Target: probable proteasome subunit beta type-1.

Target sequence: MMSNEKEMTGTTIIAIKYDDGVLIGADSRTSMGAYVSSRVTDKLTQITDKIFVCRSGSSADTQMISSYLRMYLSMYSQLEDSIPQVQRAAALASKIIYENPSLLAGLIVAGYDDKPRVFNISLGGSLTERDWAIGGSGSAFIYGYCDVNWRSGMSLEEGIRFVRNAVSCAINRDNASGGCIRMSAISRTGVQRYFYPGDKVLQ

Starting nanobody, numbered sequentially along the chain: QLQLVESGGGLVQAGGSMRLSCAASGFTSILDMGWHRQAPGKQRELVAKIMFDRILYDDSVKGRFTISRDNTKNTVYLQMNSLKVEDTAVYYCAAHSLSGPDIPLYWGQGTQVTVSS

Computed backbone of the complex, before any changes:
């Protein structure tokens, strides 16, 4: 048996649909084992104007996948003169992970092409489209909250409260999650970013 | 040792056909493969590429060139029909692979294609 596990970072990531688009959120802590290496990490990686990857697992693996997706979609859009599609990004990420079992990556691919789309990609590459998705070590503490409180038809304001509550709960309960809350709302009109410093994390 | 090796180039008359091959060795996961060309005094340009879910062609070769791939051999082919003098160039095989850090773009040595009138 080869002990070749990659560095795992604790993470809380979430994406939801709301009336006008998708809203994504994450904590900002990165660790190497018990050792906190950053409290201000950005786990919400932009791939195109309106497609983001929420990253959990190995920092190196997920950054590498994100870089390839960004290059692929840019080249594809220019050559085919077409708008990048969320499903295409998600399918490619799923294929990469499935074909490369040593990668440690749990991803949410979310965005807006002609409508809001959220895709969950588990370890091993299983691809599922959802109305909402959560990931990372912190997700274990917020699954019940999301399952009970998510509703279709949320306004942006309602979605922000939902995501902020969920990530705050995870930060308070998961030793591996922490720092600040970063959020982005992605809609037909563009991307709006939100940032909640540690003292604005809800109790 | 990671290698892309082209073969099949040479001299052909305008209107003729030619098939290029590129064999990849040492790669564990190839994400895309394709062909670029560089004519004298010009920049290297994409000709054709097989991606995860789609084949892309430069407009100048659509309908004349066909790219295909044999995944069991990690080999990509470029069938070039109705060749024109303007197709004269060094043709390079290229691939992105997880075999290296940061998913680099690997290049072959190139093979000369010369189309005479």
């Amino acid at each position: 048996m080869m002990s070749n596990e990659k560095e795992m970072t604790g993470t809380t990531i979430i994406a939801i649909k709301y009336d006008d688009g998708v809203l994504i959120g994450a904590d900002s802590r990165t660790s190497m084992g018990a050792y906190v290496s950053s409290r201000v990490t950005d786990k919400l990686t932009q791939i195109t104007d309106k497609i983001f990857v929420c990253r959990s697992g190995s920092s190196a693996d997920t950054q590498m996948i994100s870089s390839y997706l960004r290059m692929y979609l840019s080249m594809y859009s220019q050559l085919e003169d077409s708008i990048p599609q969320v499903q295409r990004a998600a399918a490619l990420a799923s294929k990469i992970i499935y074909e490369n079992p040593s990668l440690l990556a749990g991803l949410i691919v979310a965005g807006y092409d002609d409508k809001p789309r959220v895709f969950n990609i588990s370890l091993g590459g299983s691809l599922t489209e959802r109305d909402w998705a959560i990931g990372g070590s912190g997700s274990a503490f917020i699954y019940g909250y999301c399952d009970v409180n998510w509703r279709s038809g949320m306004s942006l304001e309602e979605g922000i409260r939902f995501v902020r509550n969920a990530v705050s709960c995870a930060i308070n309960r998961d030793n591996a999650s922490g720092g600040c809350i970063r959020m982005s709302a992605i809609s037909r009109t563009g991307v709006q970013r939100y940032f909640y410093p540690g003292d604005k994390v809800l109790q | 040792q990671l290698q892309l090796v082209e073969s099949g180039g040479g001299l052909v008359q305008a209107g003729g056909s030619m098939r290029l091959s590129c064999a990849a060795s040492g790669f564990t996961s190839i994400l895309d493969m394709g062909w670029h060309r560089q004519a004298p005094g010009k920049q290297r340009e994409l000709v054709a590429k097989i991606m995860f879910d789609r084949i892309l062609y430069d407009d100048s070769v659509k309908g004349r060139f066909t790219i295909s791939r044999d995944n069991t051999k990690n080999t990509v082919y470029l069938q070039m029909n109705s060749l024109k003098v303007e197709d004269t160039a060094v043709y390079y095989c290229a691939a992105h692979s997880l075999s290296g850090p940061d998913i680099p773009l690997y290049w072959g040595q190139g093979t000369q294609v010369t189309v005479s009138s």

All structures and binding outcomes here are in silico predictions, not measurements.

## Candidate 1: position 52

The edit was phenylalanine 52 to tyrosine, in the binder's CDR2. The starting design had no reliable placement on the target, so Phe52 had no assignable contacts.

The edit was predicted to be harmless but no help, and was dropped. With the added hydroxyl, the placement remained uncertain.

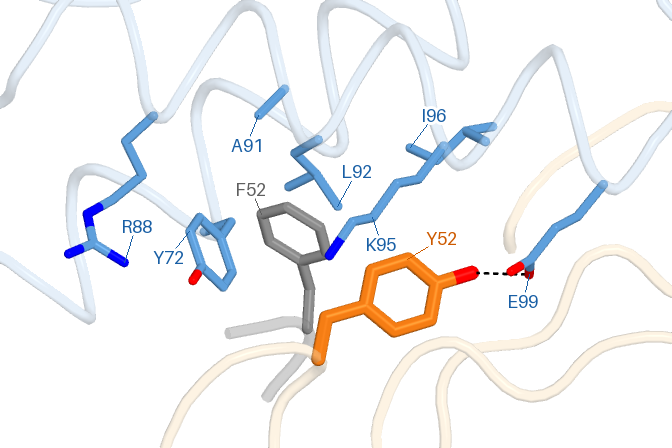
Phenylalanine 52 (old side chain, gray) to tyrosine (new, orange), with target residues including Leu92, Lys95 and Ile96 in blue. Throughout, dashed lines are the polar contacts of just the one model drawn; the discussion ignores those that don't recur across predictions.

## Candidate 2: positions 98, 101 and 102

Three CDR3 edits were made to the still unplaced starting design: leucine 98 to isoleucine, proline 101 to methionine and aspartate 102 to glutamine.

This candidate outperformed the start in silico and became the best design so far. Binder Ile98 rested against target Asn100, Met101 met target Ala60, and Gln102 grazed target Met64. Removing a rigid proline and a negative charge may have let the loop settle, though no single edit could be credited.

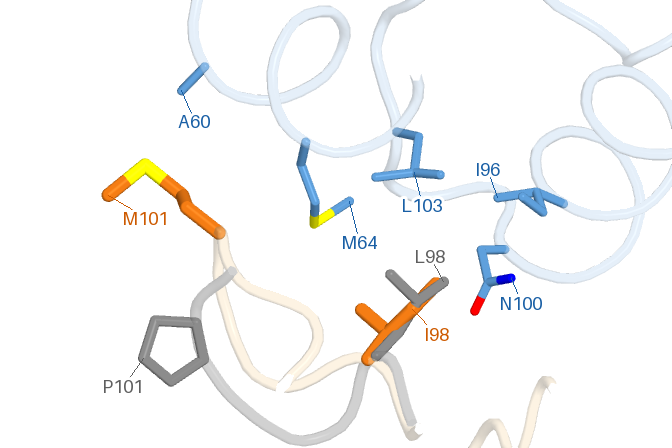
Leucine 98 to isoleucine and proline 101 to methionine, with target Ala60, Met64 and Asn100.

## Candidate 3: positions 58 and 101

The edits were aspartate 58 to isoleucine in CDR2 and methionine 101 to tyrosine in CDR3. Asp58 had no consistent partner, while Met101 lay against target Ala60.

The pair was predicted to be very helpful and was carried forward. Tyr101 reached target Lys6 as well as Ala60, and Ile58 brushed target Leu79. Binder Met51 gained packing against target Tyr68 and Leu92, although binder Asp53 lost a hydrogen bond to target Tyr72. The broader ring, the removed charge or both could have accounted for the gain.

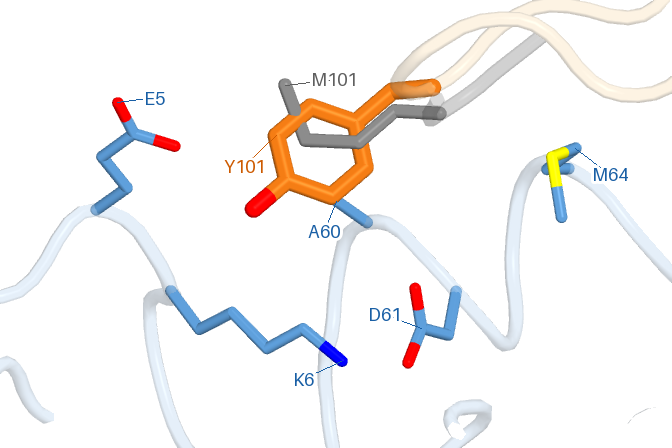
Methionine 101 to tyrosine, with target Lys6, Ala60 and Met64.

## Candidate 4: position 103

In CDR3, isoleucine 103 to serine replaced a side chain that sat against target Met64 and Tyr68.

The candidate ran level with the best design so far in silico and was not kept. Ser103 retained only Met64, but binder Leu31 gained contact with target Ile96, and binder Asp32 with target Tyr68, perhaps offsetting the loss.

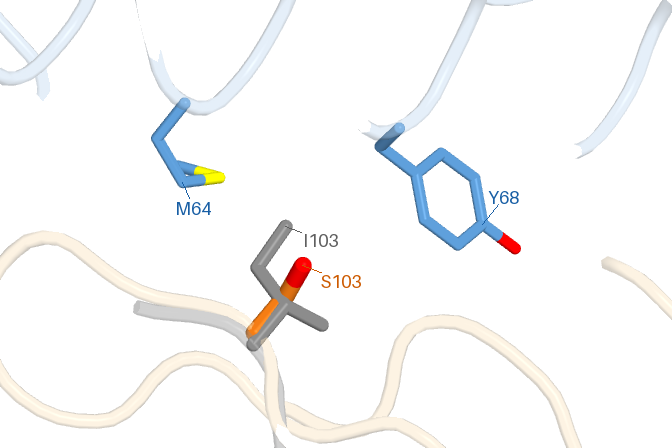
Isoleucine 103 to serine, with target Met64 and Tyr68.

## Candidate 5: position 52

The edit was phenylalanine 52 to tryptophan. The CDR2 phenyl ring had touched target Leu92, Lys95, Ile96 and Glu99.

The swap was predicted to be harmless, without benefit, so Phe52 stayed. Trp52 touched only Leu92 and Lys95 of those four. Target Glu80 gained contact with binder Leu56 but lost its salt bridge to binder Lys62. The larger ring apparently found no extra surface to cover.

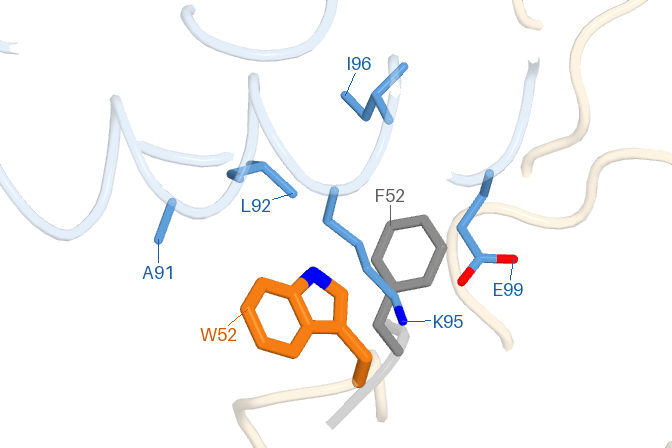
Phenylalanine 52 to tryptophan, with target Leu92, Lys95, Ile96 and Glu99.

## Candidate 6: position 56

Leucine 56 to glycine removed a CDR2 side chain lying across target Met75, Tyr76 and Leu79.

In silico this made little difference, and Leu56 was retained. Gly56 only skimmed target Leu79. Binder Phe52 traded target Ile96 and Glu99 for Tyr72 and Ala91, and binder Asp53 regained its hydrogen bond to Tyr72. This rearrangement may have compensated for the missing leucine.

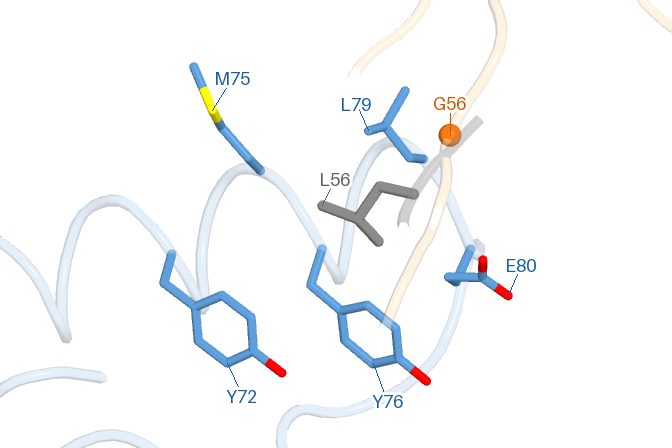
Leucine 56 to glycine, with target Met75, Tyr76 and Leu79.

## Candidate 7: positions 29, 31 and 32

CDR1 received serine 29 to valine, leucine 31 to isoleucine and aspartate 32 to serine. Ser29 had hydrogen-bonded to target Asn100, while target Tyr68 had packed against Leu31 and hydrogen-bonded to Asp32.

The candidate badly underperformed the best design so far in silico and was discarded. It could no longer be placed reliably. Valine lacks serine's hydroxyl, and serine is shorter than aspartate, so lost hydrogen bonds were a plausible cause, though the edits' effects could not be separated.

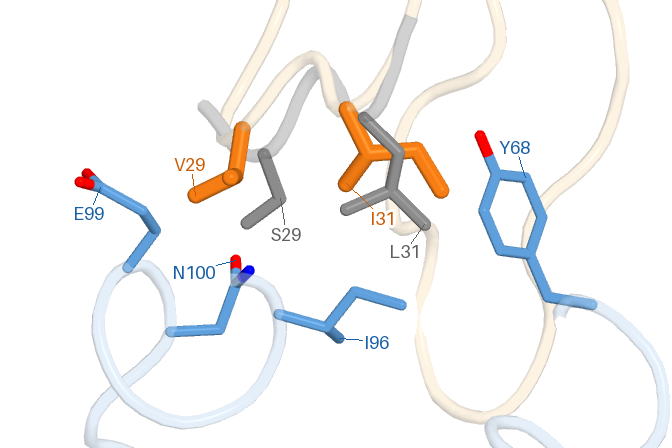
Leucine 31 to isoleucine and serine 29 to valine, overlaid on the earlier pose, with target Tyr68 and Asn100.

## Candidate 8: positions 56, 100 and 102

The edits were leucine 56 to methionine, glycine 100 to leucine and glutamine 102 to tyrosine. In CDR2, Leu56 had covered target Met75, Tyr76 and Leu79, and both CDR3 residues had grazed target Met64.

Together they were predicted to be harmful, and none was kept. Met56 and Tyr102 preserved the old contacts, but Leu100 found no lasting partner. Binder Phe52 lost target Ile96 and Glu99, and binder Lys62 lost its salt bridge to target Glu80. Replacing a flexible glycine may have strained CDR3, but that edit was not tested alone.

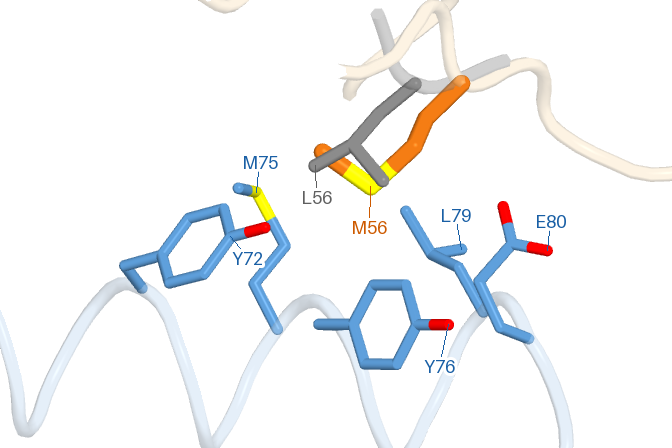
Leucine 56 to methionine, with target Met75, Tyr76 and Leu79.

## Candidate 9: position 32

Aspartate 32 to glutamate lengthened the CDR1 side chain that hydrogen-bonded to target Tyr68.

Predicted to be very harmful, the edit was dropped. The binder had no dependable placement. Since the charge was unchanged, the hydrogen bond probably depended on aspartate's shorter reach.

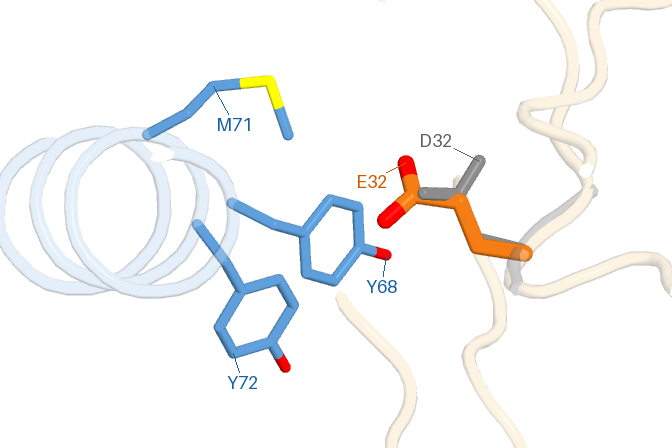
Aspartate 32 to glutamate, overlaid on the earlier pose, with target Tyr68, Met71 and Tyr72.

## Candidate 10: position 96

The edit was histidine 96 to serine, in CDR3. The histidine ring had leaned on target Tyr68 and Met71.

This candidate underperformed by a wide margin in silico, so His96 stayed. Ser96 made no stable contact and the binder shifted. Binder Met51 lost target Tyr68 and Leu92, while new salt bridges joined binder Asp53 to target Arg88 and binder Arg54 to target Glu80. These apparently could not make up for the lost packing.

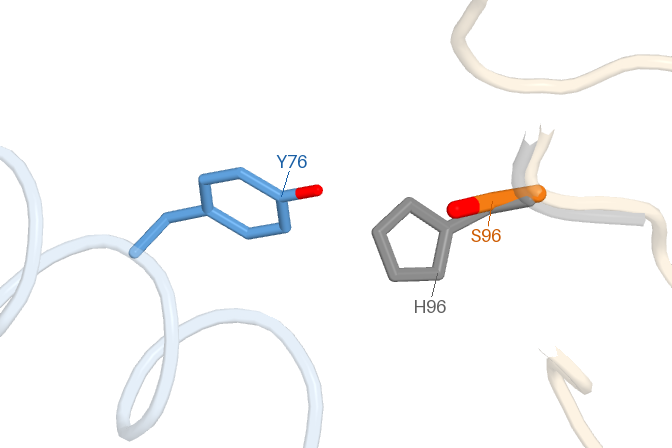
Histidine 96 to serine, with the old binder overlaid on the new pose and target Tyr76 drawn.

## Candidate 11: position 54

The edit was arginine 54 to leucine, in CDR2. The arginine had sat near another positive side chain, target Arg88.

The candidate outperformed the best design so far in silico and replaced it. The binder shifted, with Leu54 nestled against target Tyr72, Met75 and Tyr76. Binder Met51 exchanged target Leu92 for Met71 and Met75, and binder Phe52 gained target Tyr72 but lost Ile96. Relief of charge repulsion and new hydrophobic packing probably both contributed.

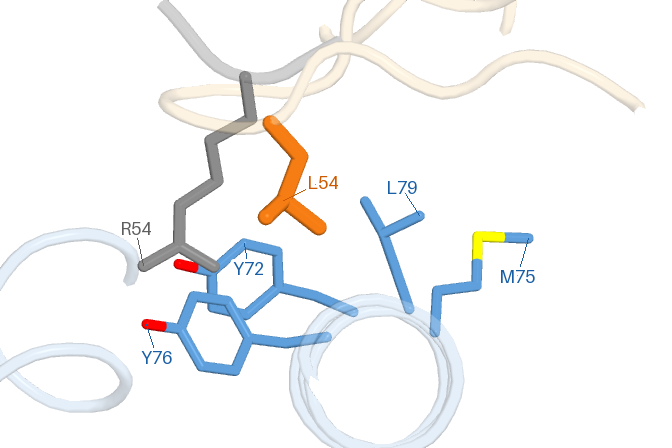
Arginine 54 to leucine, with the old binder overlaid on the new pose and target Tyr72, Met75 and Tyr76 drawn.

## Candidate 12: position 32

Aspartate 32 to glutamate was now made in the Leu54 design, where Asp32 still hydrogen-bonded to target Tyr68.

Again it was predicted to be very harmful and was not kept. The binder held a pose this time, but Glu32 merely brushed target Tyr68 and Met71, without the hydrogen bond, and binder Phe52 lost target Ala91. This supported the inference that length mattered here.

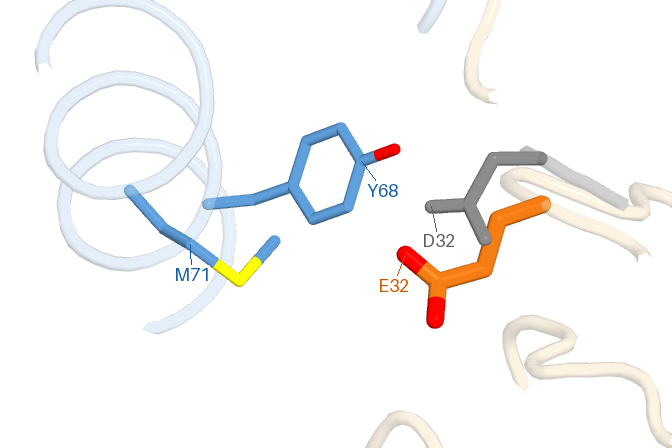
Aspartate 32 to glutamate, with target Tyr68 and Met71.

## Candidate 13: positions 49 and 53

CDR2 received lysine 49 to glycine and aspartate 53 to proline. Lys49 had lightly touched target Met75, and Asp53 had formed a hydrogen bond to target Tyr72 and a salt bridge to target Arg88.

In silico the pair underperformed severely and was discarded. No reliable pose remained. Proline could make neither of aspartate's interactions, and either edit might have distorted the loop's backbone.

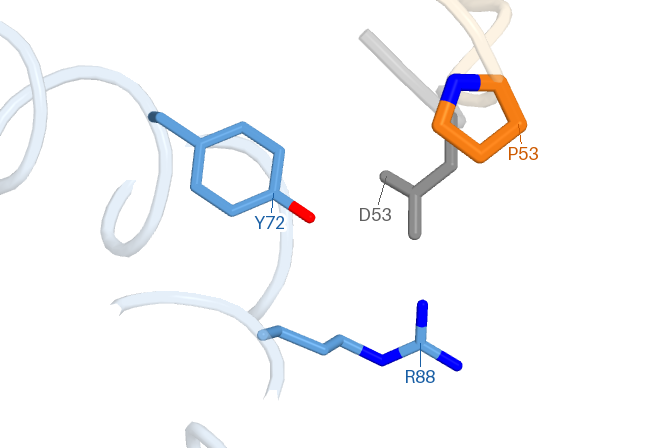
Aspartate 53 to proline, overlaid on the earlier pose, with target Tyr72 and Arg88.

## Candidate 14: position 56

Leucine 56 to tyrosine altered a CDR2 residue that by now lay against only target Leu79.

The edit was predicted to be harmless, with no advantage, and was not adopted. Tyr56 reached target Met75 as well as Leu79, and binder Leu54 also gained Leu79. The added contacts did not explain the flat result.

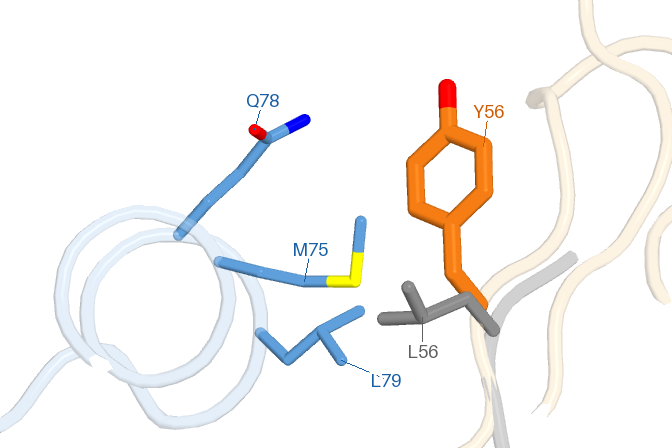
Leucine 56 to tyrosine, with target Met75, Gln78 and Leu79.

## Candidate 15: position 102

The edit was glutamine 102 to arginine, at a CDR3 position that grazed target Met64.

The prediction hardly moved, and Gln102 stayed. Arg102 made the same glancing contact, suggesting a peripheral position with room for a positive charge.

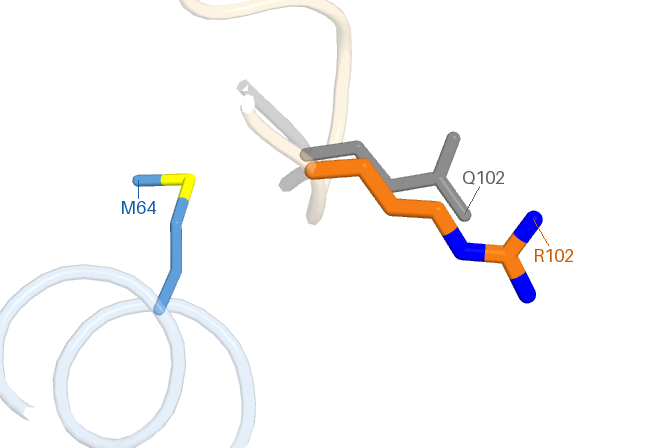
Glutamine 102 to arginine, with target Met64.

## The best design

Candidate 11 ranked best overall and far outperformed the start in silico. Its net edits were arginine 54 to leucine, aspartate 58 to isoleucine, leucine 98 to isoleucine, proline 101 to tyrosine and aspartate 102 to glutamine.

Its sequence: QLQLVESGGGLVQAGGSMRLSCAASGFTSILDMGWHRQAPGKQRELVAKIMFDLILYIDSVKGRFTISRDNTKNTVYLQMNSLKVEDTAVYYCAAHSISGYQIPLYWGQGTQVTVSS

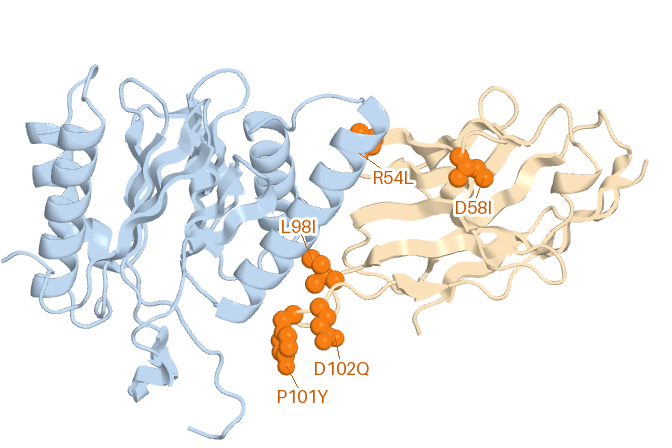
The final complex, with the target pale blue, the binder pale orange and side chains that differ from the start as orange spheres.

## What the predictions favored

The predictions favored hydrophobic cover over the target's helical face, with a few precise polar contacts. Binder Met51, Phe52 and Leu54 covered the surface from target Tyr68 to Tyr76 and from Ala91 to Lys95, while binder Asp53 paired with target Tyr72 and Arg88. Around target Tyr68 and Met71, the preferred binder had a short acid at 32 and a histidine ring at 96, alongside Leu31. Binder Ser29 hydrogen-bonded to target Asn100, and binder Ile98, Tyr101 and Ile103 supplied aliphatic and aromatic packing around target Ala60, Met64 and Asn100.

Binder positions 56, 102 and 103 tolerated the single edits tried, and a larger ring at 52 added nothing. The predictions argued against lengthening Asp32, shrinking His96 to serine or keeping arginine at 54 near target Arg88. Less certainly, because the edits came in groups, they also disfavored removing the polar side chains of binder Ser29 and Asp53 or adding bulk at binder Gly100.